# A Helix Against a Looped Surface: Redesigning a Minibinder for a DUF4232 Protein

## The target and its site

The target is a DUF4232 domain-containing protein from Sphingomonas, a member of a family named for having no assigned function. The binder is a minibinder of 64 residues. Every structure and every outcome described here is a model's prediction, not a laboratory measurement.

Target sequence: MLLLLAAAASAAVPTCPARALTVATDARDGDFNGMSHSGTYLVIRNIGRRTCSVPGLPVVTFRRGAKALPAKRRPPVGMHPGPVIVPVRLAPGGQVATGLRWVSGPVYDRSRCWDATRVGVTIADRTLFAPASAHLCGPVGGAVAFDQPPLTPFR

Starting binder sequence: SKMEEILKILEPLLPKMTDEELKELHKKTRELMKKVKGKDHRKAHSFIAKIEDELWNRKTYGNQ

Structure prediction before any mutation:
């Protein structure tokens, strides 16, 4: 008696290779204007020929030249539970973004500020960089923080 | 100062305000900043940051 087991293979979308991706900043006209905050979309586009995935919340770093700045992602304030983090699919020519946001105004008793010239995102163990102009501030003796929501489709 | 006391009273109310109320409060606090100096100016600016955080959180996470 022949037992036929048809195993339905779950089609996993592979992680995008770094060479298939471009990154850019895009502040859209006015989307991040604030008196106390600034920000930008960090846009990741699939320039390859195959659908692939990226982490939903990839590691982001701000740099001044070659030096990583001591800015850290802060979790969303007052959100319980936090957002669902899943890999995001990118069709050929598709793009996703995160709205990066930070304090850029003098809102602390004493402020320490850093000027970033690049922002990086790590995918497939490689960091992809885009030019940036970011003035990030935190309190003296505390952390410089930025907001980074999960990646979502971006038009 | 009276301004600082009023801002402290308003701060826990921010999550309960509508988007339109928050935008109006942002505008009024900006106008107040023009009339105050030094420490009070910085406190008003810090309050604006809290309003901007509330609006951002709603736009970014509030419709999940």
């Amino acid at each position: 008696m022949l037992l036929l087991l048809a195993a339905a293979a779950s089609a996993a979308v592979p992680t995008c290779p770094a060479r298939a991706l471009t990154v850019a900043t895009d502040a859209r006209d006015g989307d991040f204007n604030g008196m106390s905050h600034s920000g930008t979309y960090l846009v990741i586009r699939n320039i390859g020929r195959r659908t692939c995935s990226v982490p939903g919340l990839p590691v982001v770093t701000f740099r001044r030249g070659a030096k990583a700045l001591p800015a850290k992602r802060r979790p969303p304030v007052g959100m319980h539970p936090g957002p669902v983090i899943v890999p995001v699919r990118l069709a050929p020519g598709g793009q996703v973004a995160t709205g990066l946001r930070w304090v850029s105004g003098p809102v602390y008793d004493r402020s320490r500020c850093w000027d970033a010239t690049r922002v990086g995102v790590t995918i497939a163990d490689r960091t992809l960089f885009a030019p940036a102009s970011a003035h990030l501030c935190g309190p003296v003796g505390g952390a410089v923080a930025f907001d980074q929501p999960p990646l979502t489709p971006f038009r | 100062s009276k301004m600082e006391e009023i801002l402290k009273i308003l701060e826990p109310l921010l999550p309960k305000m509508t988007d339109e109320e928050l935008k109006e409060l942002h505008k009024k606090t900006r106008e107040l900043m023009k009339k105050v100096k030094g420490k009070d100016h910085r406190k008003a600016h810090s309050f604006i940051a809290k309003i901007e955080d509330e609006l951002w959180n709603r736009k970014t996470y509030g419709n999940q």

The binder's third helix supplies most of the interface. Its early part, around R42, H45 and S46, faces the target loop of P106, V107, Y108 and D109. Its middle, around A49, E52 and D53, meets a second stretch, G34 to H37, and the target's charged residues R74, R101 and D147. Its far end, with W56, T60 and Y61, reaches the target's R101, P76, M79 and P149. From the second helix, the binder's R30 and M33 touch the target's M35. The site therefore mixes greasy patches, exposed backbone and charge.

Each round applies two mutations to the best design so far, which is replaced only when the new version is predicted to do better.

## Round 1: A to K at position 49, E to L at position 52

Swapped into the starting design, the A to K change at position 49 and the E to L change at position 52 are together predicted to impair binding severely, so the start is kept. In the start, the binder's A49 lies against the target's V107 and its backbone hydrogen-bonds to S36. E52 hydrogen-bonds to H37 and to the backbone of M35, S36 and H37. With both mutations, the model no longer settles on a reliable placement. A likely reason is that leucine cannot replace glutamate's hydrogen bonds, while lysine brings bulk and charge to a small residue's place; the pair cannot be separated.

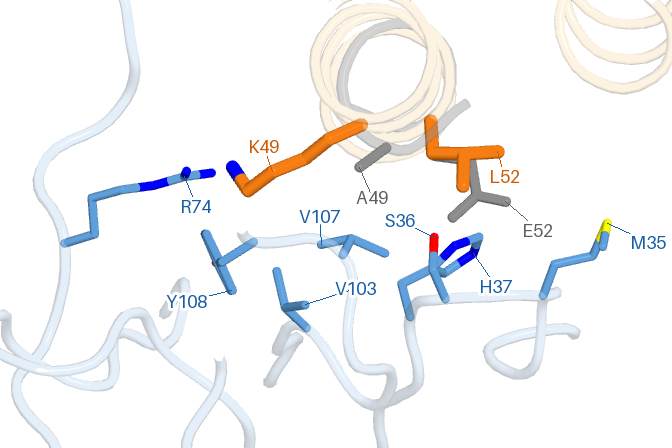
Mutations A49K and E52L near the target's M35, S36, H37 and V107, with the old side chains in gray, the new ones in orange and the target's residues in blue. Dashes in these pictures mark polar contacts in a single prediction; the description keeps to bonds found in a majority of the models.

## Round 2: R to N at position 42, H to F at position 45

With R to N at position 42 and H to F at position 45, the binder likely ranks below the best design so far, which remains the start. R42 had hydrogen-bonded to the backbone of the target's Y108; the shorter N42 makes only faint contact with that loop. F45 still rests against M35, S36, P106 and V107, but the hydrogen bonds H45 made to S36 and to the backbone of M35 are gone. Elsewhere, the binder's K43 loses its salt bridge with D109. Phenylalanine's side chain cannot hydrogen-bond as histidine's does, which may account for part of the loss.

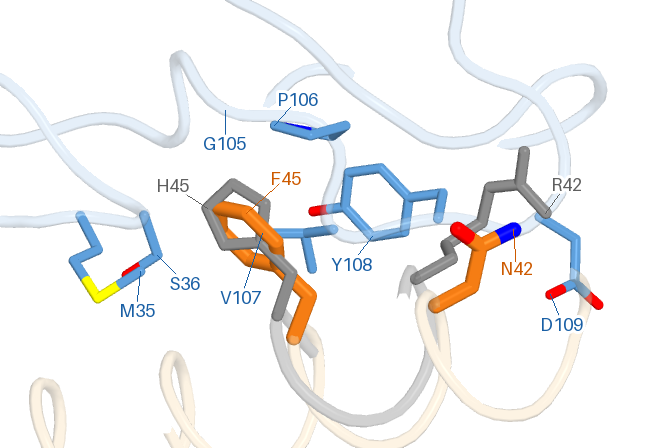
Mutations R42N and H45F beside the target's M35, S36, P106, V107, Y108 and D109.

## Round 3: R to Q at position 42, H to L at position 45

A quick pass on R to Q at position 42 with H to L at position 45: the pair seems to help binding, by prediction, and this version becomes the best design so far. Q42 hydrogen-bonds to the backbone of both V107 and Y108 on the target, where R42 reached only that of Y108. L45 touches the same four target residues as H45 and keeps its backbone hydrogen bond to S36, though it gives up the side chain's hydrogen bonds. Glutamine is polar without being charged, which may suit a stretch of exposed backbone. How much each mutation contributes is not yet clear.

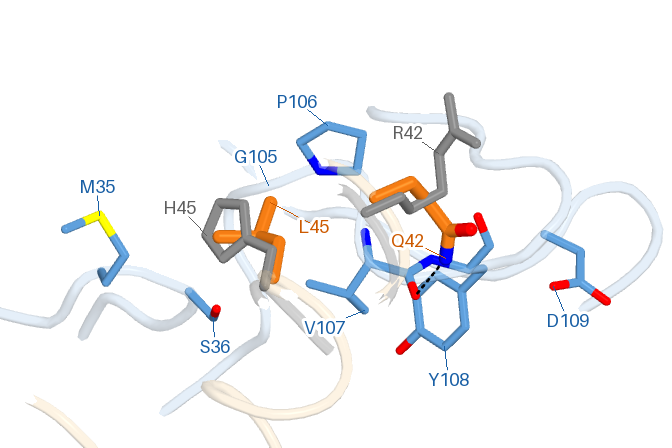
Mutations R42Q and H45L against the target's M35, S36, P106, V107 and Y108.

## Round 4: K to H at position 43, I to T at position 48

Binding to the target under K to H at position 43 and I to T at position 48 is predicted to be impaired, and the round 3 design stays in place. K43 had formed a salt bridge with the target's D109; H43 finds no lasting partner. T48 still touches M35, as I48 did, and adds a hydrogen bond to S36. The likelier cost is therefore at position 43, since histidine is a weaker carrier of positive charge than lysine, though the two mutations were not tested apart.

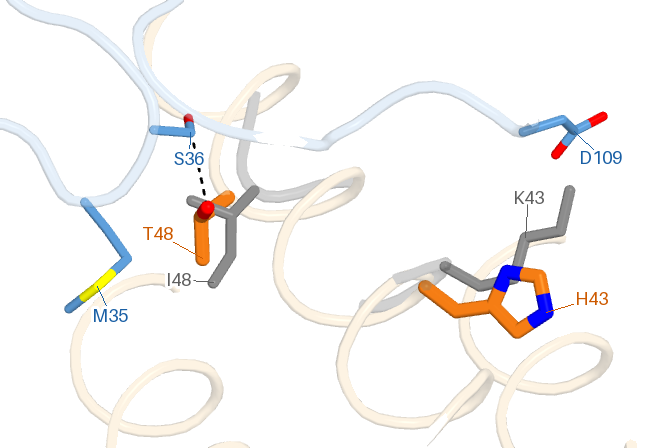
Mutations K43H and I48T near the target's M35, S36 and D109.

## Round 5: H to L at position 41, A to D at position 49

H to L at position 41 and A to D at position 49 on the binder: binding is predicted to be down versus the best design so far, which is unchanged. Position 41 has no lasting contact with the target before or after. D49 gains a hydrogen bond to the target's H37 and still touches V107. Meanwhile, E52 loses its hydrogen bonds to the backbone of S36 and H37, gaining one to S36's side chain, and L45 loses its backbone bond to S36. Aspartate is larger than alanine and charged, so it may disturb its neighbors more than its new bond repays.

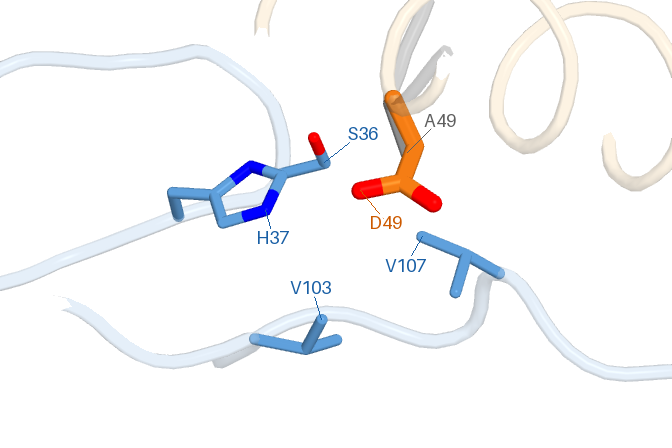
Mutation A49D beside the target's S36, H37 and V107.

## Round 6: S to L at position 46, A to S at position 49

Swapped into the best design so far, the S to L change at position 46 and the A to S change at position 49 are predicted to impair binding, and neither is kept. S46 had hydrogen-bonded to the backbone of the target's V107; L46 still touches V107 but cannot make that bond. S49 has only glancing contact with S36, H37 and V107. Nearby, L45 loses its contact with M35 and its backbone bond to S36. The lost polar contact at position 46 is a plausible cause, but the share owed to position 49 is unknown.

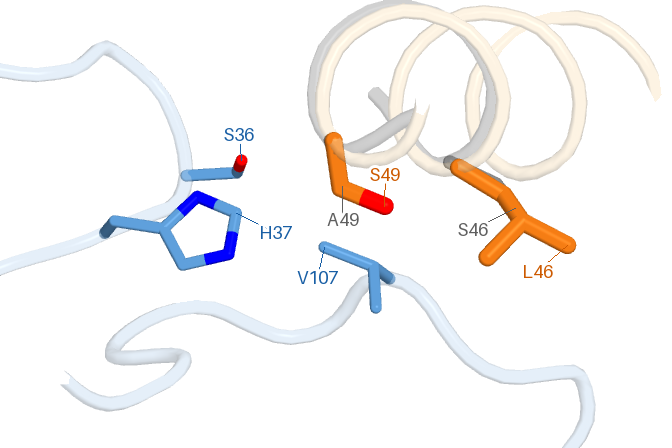
Mutations S46L and A49S near the target's S36, H37 and V107.

## Round 7: Q to I at position 42, L to V at position 45

With Q to I at position 42 and L to V at position 45, the binder likely ranks below the best design so far, which still carries Q42 and L45. Q42's hydrogen bonds to the backbone of V107 and Y108 disappear, and I42 only grazes that loop. V45 keeps V107 but loses M35, S36 and P106. Isoleucine's side chain cannot hydrogen-bond and valine is shorter than leucine, so both positions may contribute.

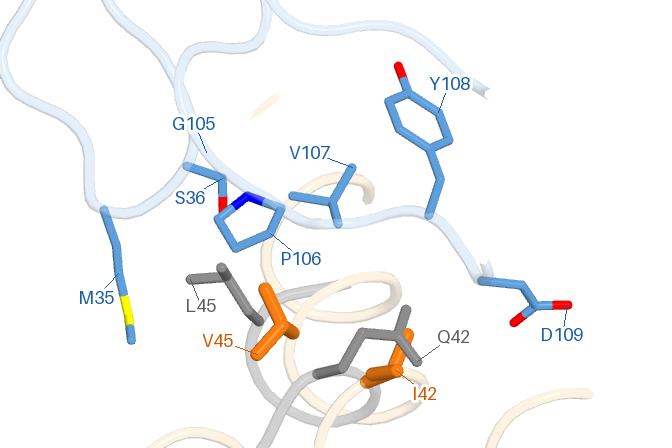
Mutations Q42I and L45V beside the target's M35, S36, P106, V107 and Y108.

## Round 8: L to H at position 45, N to K at position 63

A quick pass on L to H at position 45 with N to K at position 63: the pair seems binding-neutral, by prediction, and the best design so far stays as it was. H45 regains hydrogen bonds to S36 and to the backbone of M35, while still touching S36, P106 and V107. N63, in a loop, had only brushed the target's M79, and K63 has no lasting contact. Polar bonds and greasy contact may roughly offset each other here. The result also hints that much of round 3's gain came from Q42 rather than L45, though the change at position 63 clouds that reading.

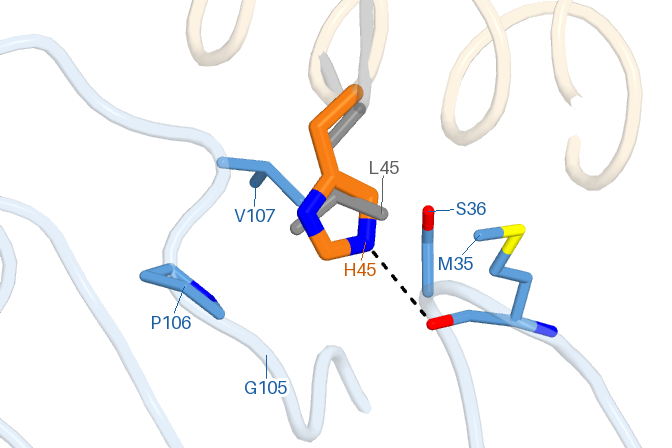
Mutation L45H against the target's M35, S36, P106 and V107.

## Round 9: L to I at position 45, D to S at position 53

Binding to the target under L to I at position 45 and D to S at position 53 is predicted to be severely impaired, so the best design so far is retained. I45 keeps only V107 of the four target residues that L45 touched. S53 preserves the hydrogen bond to H37 but loses D53's salt bridges with R74 and R101. Serine carries no charge to pair with those arginines, a likely part of the damage, even though D53 also sat near the like-charged D147.

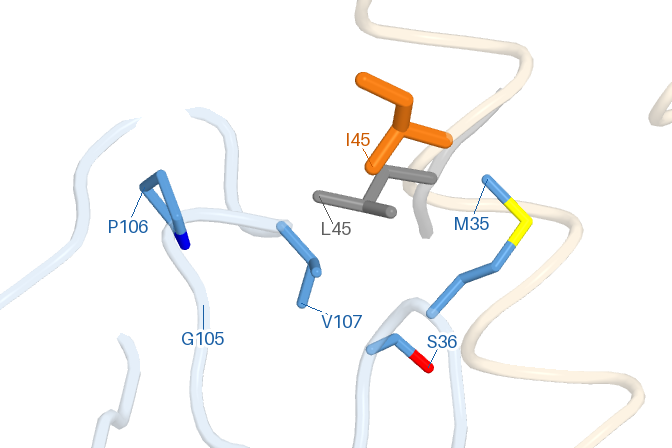
Mutation L45I near the target's M35, S36, P106 and V107.

## Round 10: A to Q at position 49, W to E at position 56

A to Q at position 49 and W to E at position 56 on the binder: binding is predicted to be far down versus the best design so far, which does not change. W56 had lain against the target's F32, G99 and R101, and A49 against V107. The model finds no dependable placement for the new version. Glutamate lacks tryptophan's broad aromatic surface, and glutamine is much larger than alanine; either could be responsible.

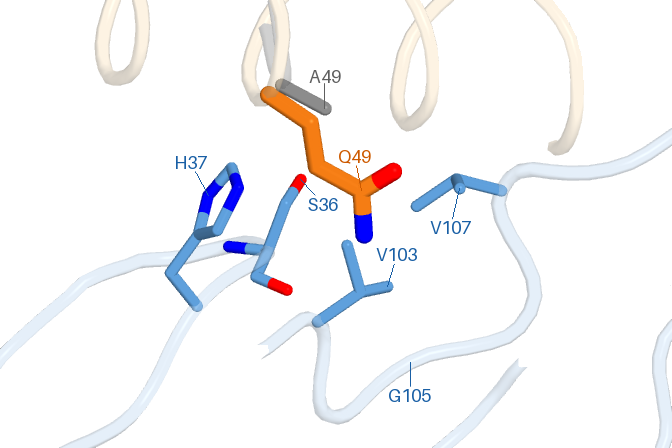
Mutation A49Q, laid onto the earlier design's pose, near the target's S36, H37 and V107.

## Round 11: K to N at position 43, N to F at position 57

Swapped into the best design so far, the K to N change at position 43 and the N to F change at position 57 are predicted to impair binding, and both are dropped. N43 has no lasting contact, so K43's salt bridge with the target's D109 is lost, although the binder's K39 forms one instead. F57 gains contact with P76 and M79, where N57 had only grazed V77. Q42, however, loses its contacts with V107 and Y108. Asparagine has no charge to offer D109, but the contacts do not show which mutation disturbs Q42.

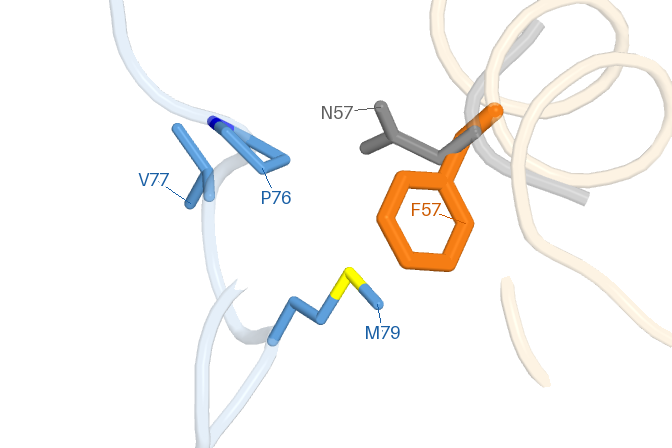
Mutation N57F beside the target's P76, V77 and M79.

## Round 12: R to V at position 30, L to M at position 45

With R to V at position 30 and L to M at position 45, the binder likely ranks above the best design so far and takes its place. On the second helix, V30 touches the target's M35 just as R30 did. M45 keeps all of L45's contacts, including the backbone hydrogen bond to S36, and adds G105. Methionine is long and greasy, which may let it cover more of this surface, but the gain belongs to the pair.

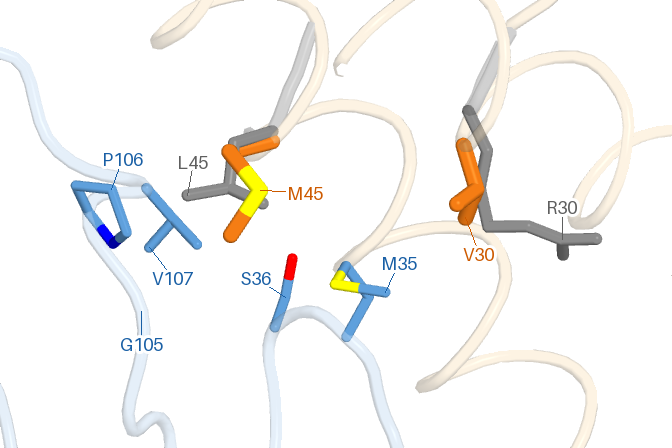
Mutations R30V and L45M near the target's M35, S36, G105, P106 and V107.

## Round 13: A to F at position 49, Y to Q at position 61

A quick pass on A to F at position 49 with Y to Q at position 61: the pair seems to hurt binding badly, by prediction, and the round 12 design stands. Y61 had rested against the target's P76, M79 and P149, and A49 against V107. No trustworthy placement remains with the mutations. Phenylalanine is far bulkier than alanine, and glutamine gives up tyrosine's aromatic ring, so each is a reasonable suspect.

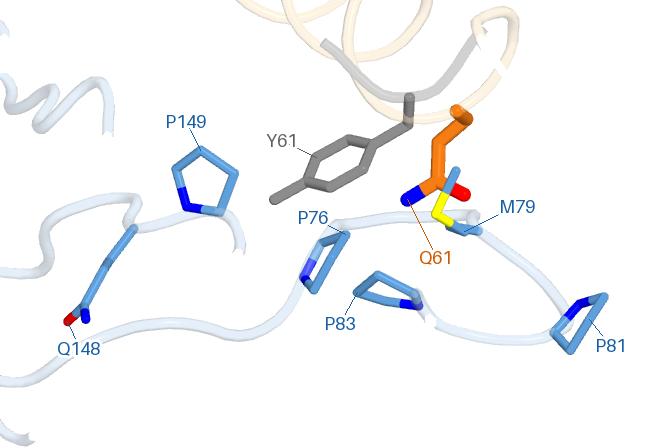
Mutation Y61Q, laid onto the earlier design's pose, near the target's P76, M79 and P149.

## Round 14: V to G at position 30, D to K at position 40

Binding to the target under V to G at position 30 and D to K at position 40 is predicted to be improved, and this version becomes the best design so far. G30 only skims the target's M35, and M33 loses its contact there, but H26 now touches that residue. N57 gains a hydrogen bond to the backbone of V77. Position 40 has no lasting contact before or after. These modest shifts do not clearly explain the gain, particularly as glycine tends to loosen helices.

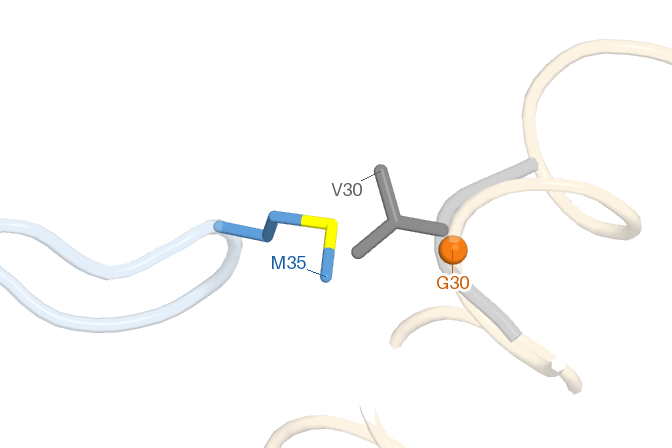
Mutation V30G beside the target's M35.

## Round 15: D to F at position 53, N to E at position 57

D to F at position 53 and N to E at position 57 on the binder: binding is predicted to be far down versus the best design so far, which is kept. D53's salt bridges with the target's R74 and R101 vanish, along with its hydrogen bond to H37; F53 touches V77 instead. E57 loses N57's hydrogen bond to the backbone of V77 and makes only light contact. Replacing a negative charge that faces two arginines with a neutral ring is a likely source of harm, with position 57 perhaps adding to it.

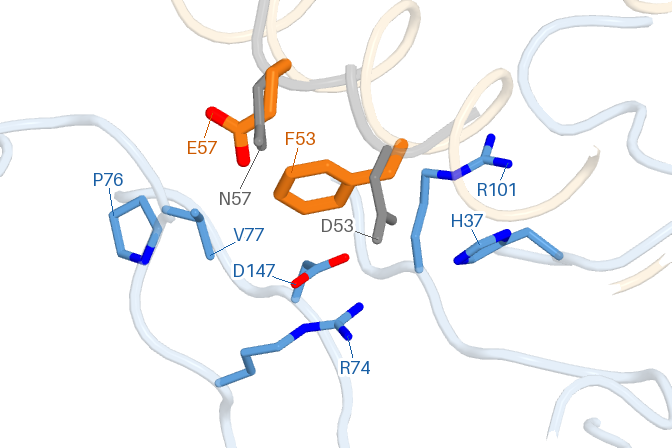
Mutations D53F and N57E near the target's H37, R74, V77, R101 and D147.

## Round 16: I to P at position 48, K to S at position 59

Swapped into the best design so far, the I to P change at position 48 and the K to S change at position 59 are predicted to impair binding severely, leaving the round 14 design in place. I48 had touched the target's M35, and K59 had only lightly met D31. The model cannot place the mutated binder with confidence. Proline disrupts helices, and position 48 lies within the helix that carries most of the interface, so it is the likelier culprit.

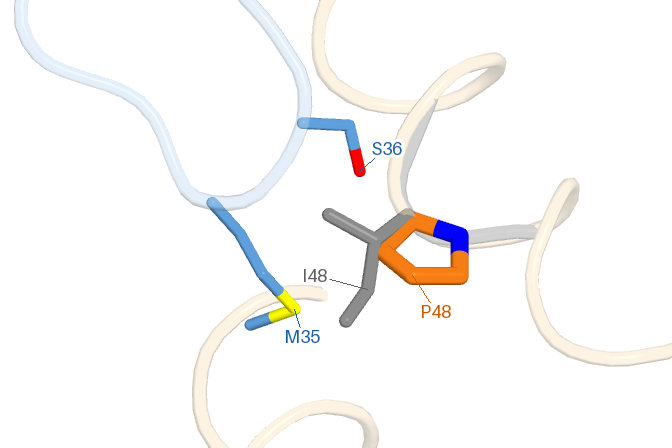
Mutation I48P near the target's M35 and S36.

## Round 17: M to I at position 45, S to P at position 46

With M to I at position 45 and S to P at position 46, the binder likely ranks far below the best design so far, which is not replaced. I45 still touches P106 and V107 but loses S36. P46 has only slight contact with V107, and Q42 loses its hold on V107 and Y108 altogether. Proline within the helix may well disturb these neighbors, though isoleucine also accompanied a large predicted loss in round 9.

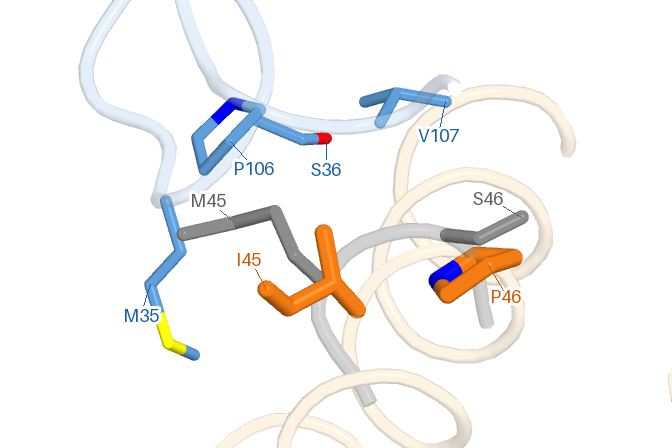
Mutations M45I and S46P beside the target's M35, S36, P106 and V107.

## Round 18: E to K at position 52, Y to W at position 61

A quick pass on E to K at position 52 with Y to W at position 61: the pair seems to hurt binding badly, by prediction, and the best design so far is unchanged. E52 had hydrogen-bonded to H37 and to the backbone of M35, S36 and H37, while Y61 lay against P76, M79, P83 and P149. Neither new side chain has a reliable placement. Lysine reverses glutamate's charge, and tryptophan, though aromatic, is larger than tyrosine; the round cannot divide the blame.

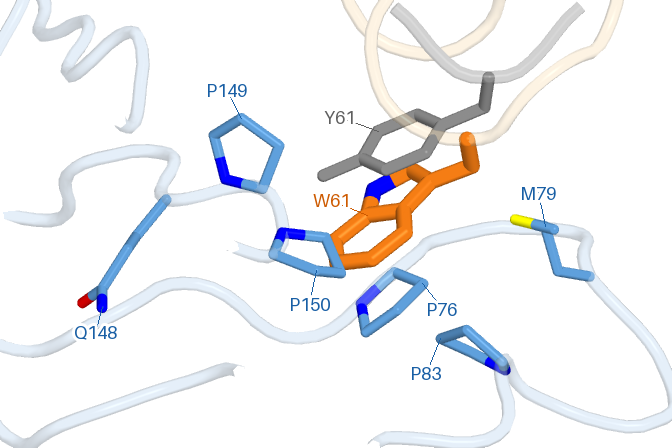
Mutation Y61W near the target's P76, M79, P83 and P149.

## Round 19: Q to R at position 42, E to F at position 52

Binding to the target under Q to R at position 42 and E to F at position 52 is predicted to be severely impaired, and the best design so far is again retained. Q42's hydrogen bond to the backbone of V107 and E52's network around M35, S36 and H37 both lose any dependable placement. Since the starting design carried R42 and still had a defined interface, the larger fault plausibly lies with F52, whose side chain cannot hydrogen-bond.

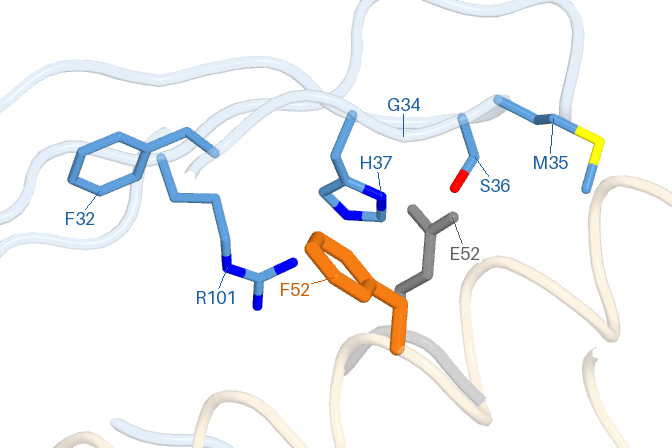
Mutation E52F near the target's G34, M35, S36, H37 and R101.

## The best design overall

The design from round 14 is the best overall, and it is predicted to bind far better than the start. It differs at four positions: R to G at 30, D to K at 40, R to Q at 42 and H to M at 45.

Final binder sequence: SKMEEILKILEPLLPKMTDEELKELHKKTGELMKKVKGKKHQKAMSFIAKIEDELWNRKTYGNQ

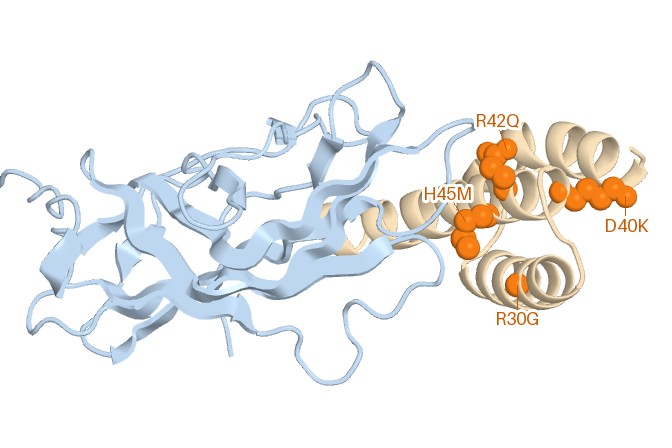
The whole final complex, with the target in pale blue, the binder in pale orange and the side chains changed from the start, at positions 30, 40, 42 and 45, as orange spheres.

## What this target wants from a binder

The predictions favor a single helix that changes character along its length. Facing the target's loop from P106 to D109, they favor an uncharged polar side chain at position 42, long enough to reach the backbone: glutamine appears in the gains, while asparagine and isoleucine accompany losses. At position 43 they favor lysine opposite D109, as both neutral or weakly charged replacements came with losses. Position 45 favors a long, unbranched greasy side chain. Methionine and leucine appear in improved designs and histidine held level with leucine, but valine, isoleucine and phenylalanine all fell in their pairings.

In the middle of the helix, position 49 favors alanine. Lysine, glutamine, phenylalanine, aspartate and serine all came with losses; bulk may explain several, but serine is small, so size is not the whole story. Position 52 favors glutamate, which meets exposed backbone and H37, and position 53 favors aspartate, which pairs with R74 and R101 despite the nearby D147.

Toward the far end, the predictions favor tryptophan at position 56 and tyrosine at position 61, where aromatic surface meets F32, R101 and the prolines. Asparagine at position 57 also looks worth keeping.

What to avoid is proline within this helix, bulk at position 49, and the loss of charge at positions 43, 52 and 53. Position 30 appears tolerant, though its changes always came with others. Because every round paired two mutations, these are preferences to test one at a time, not settled rules.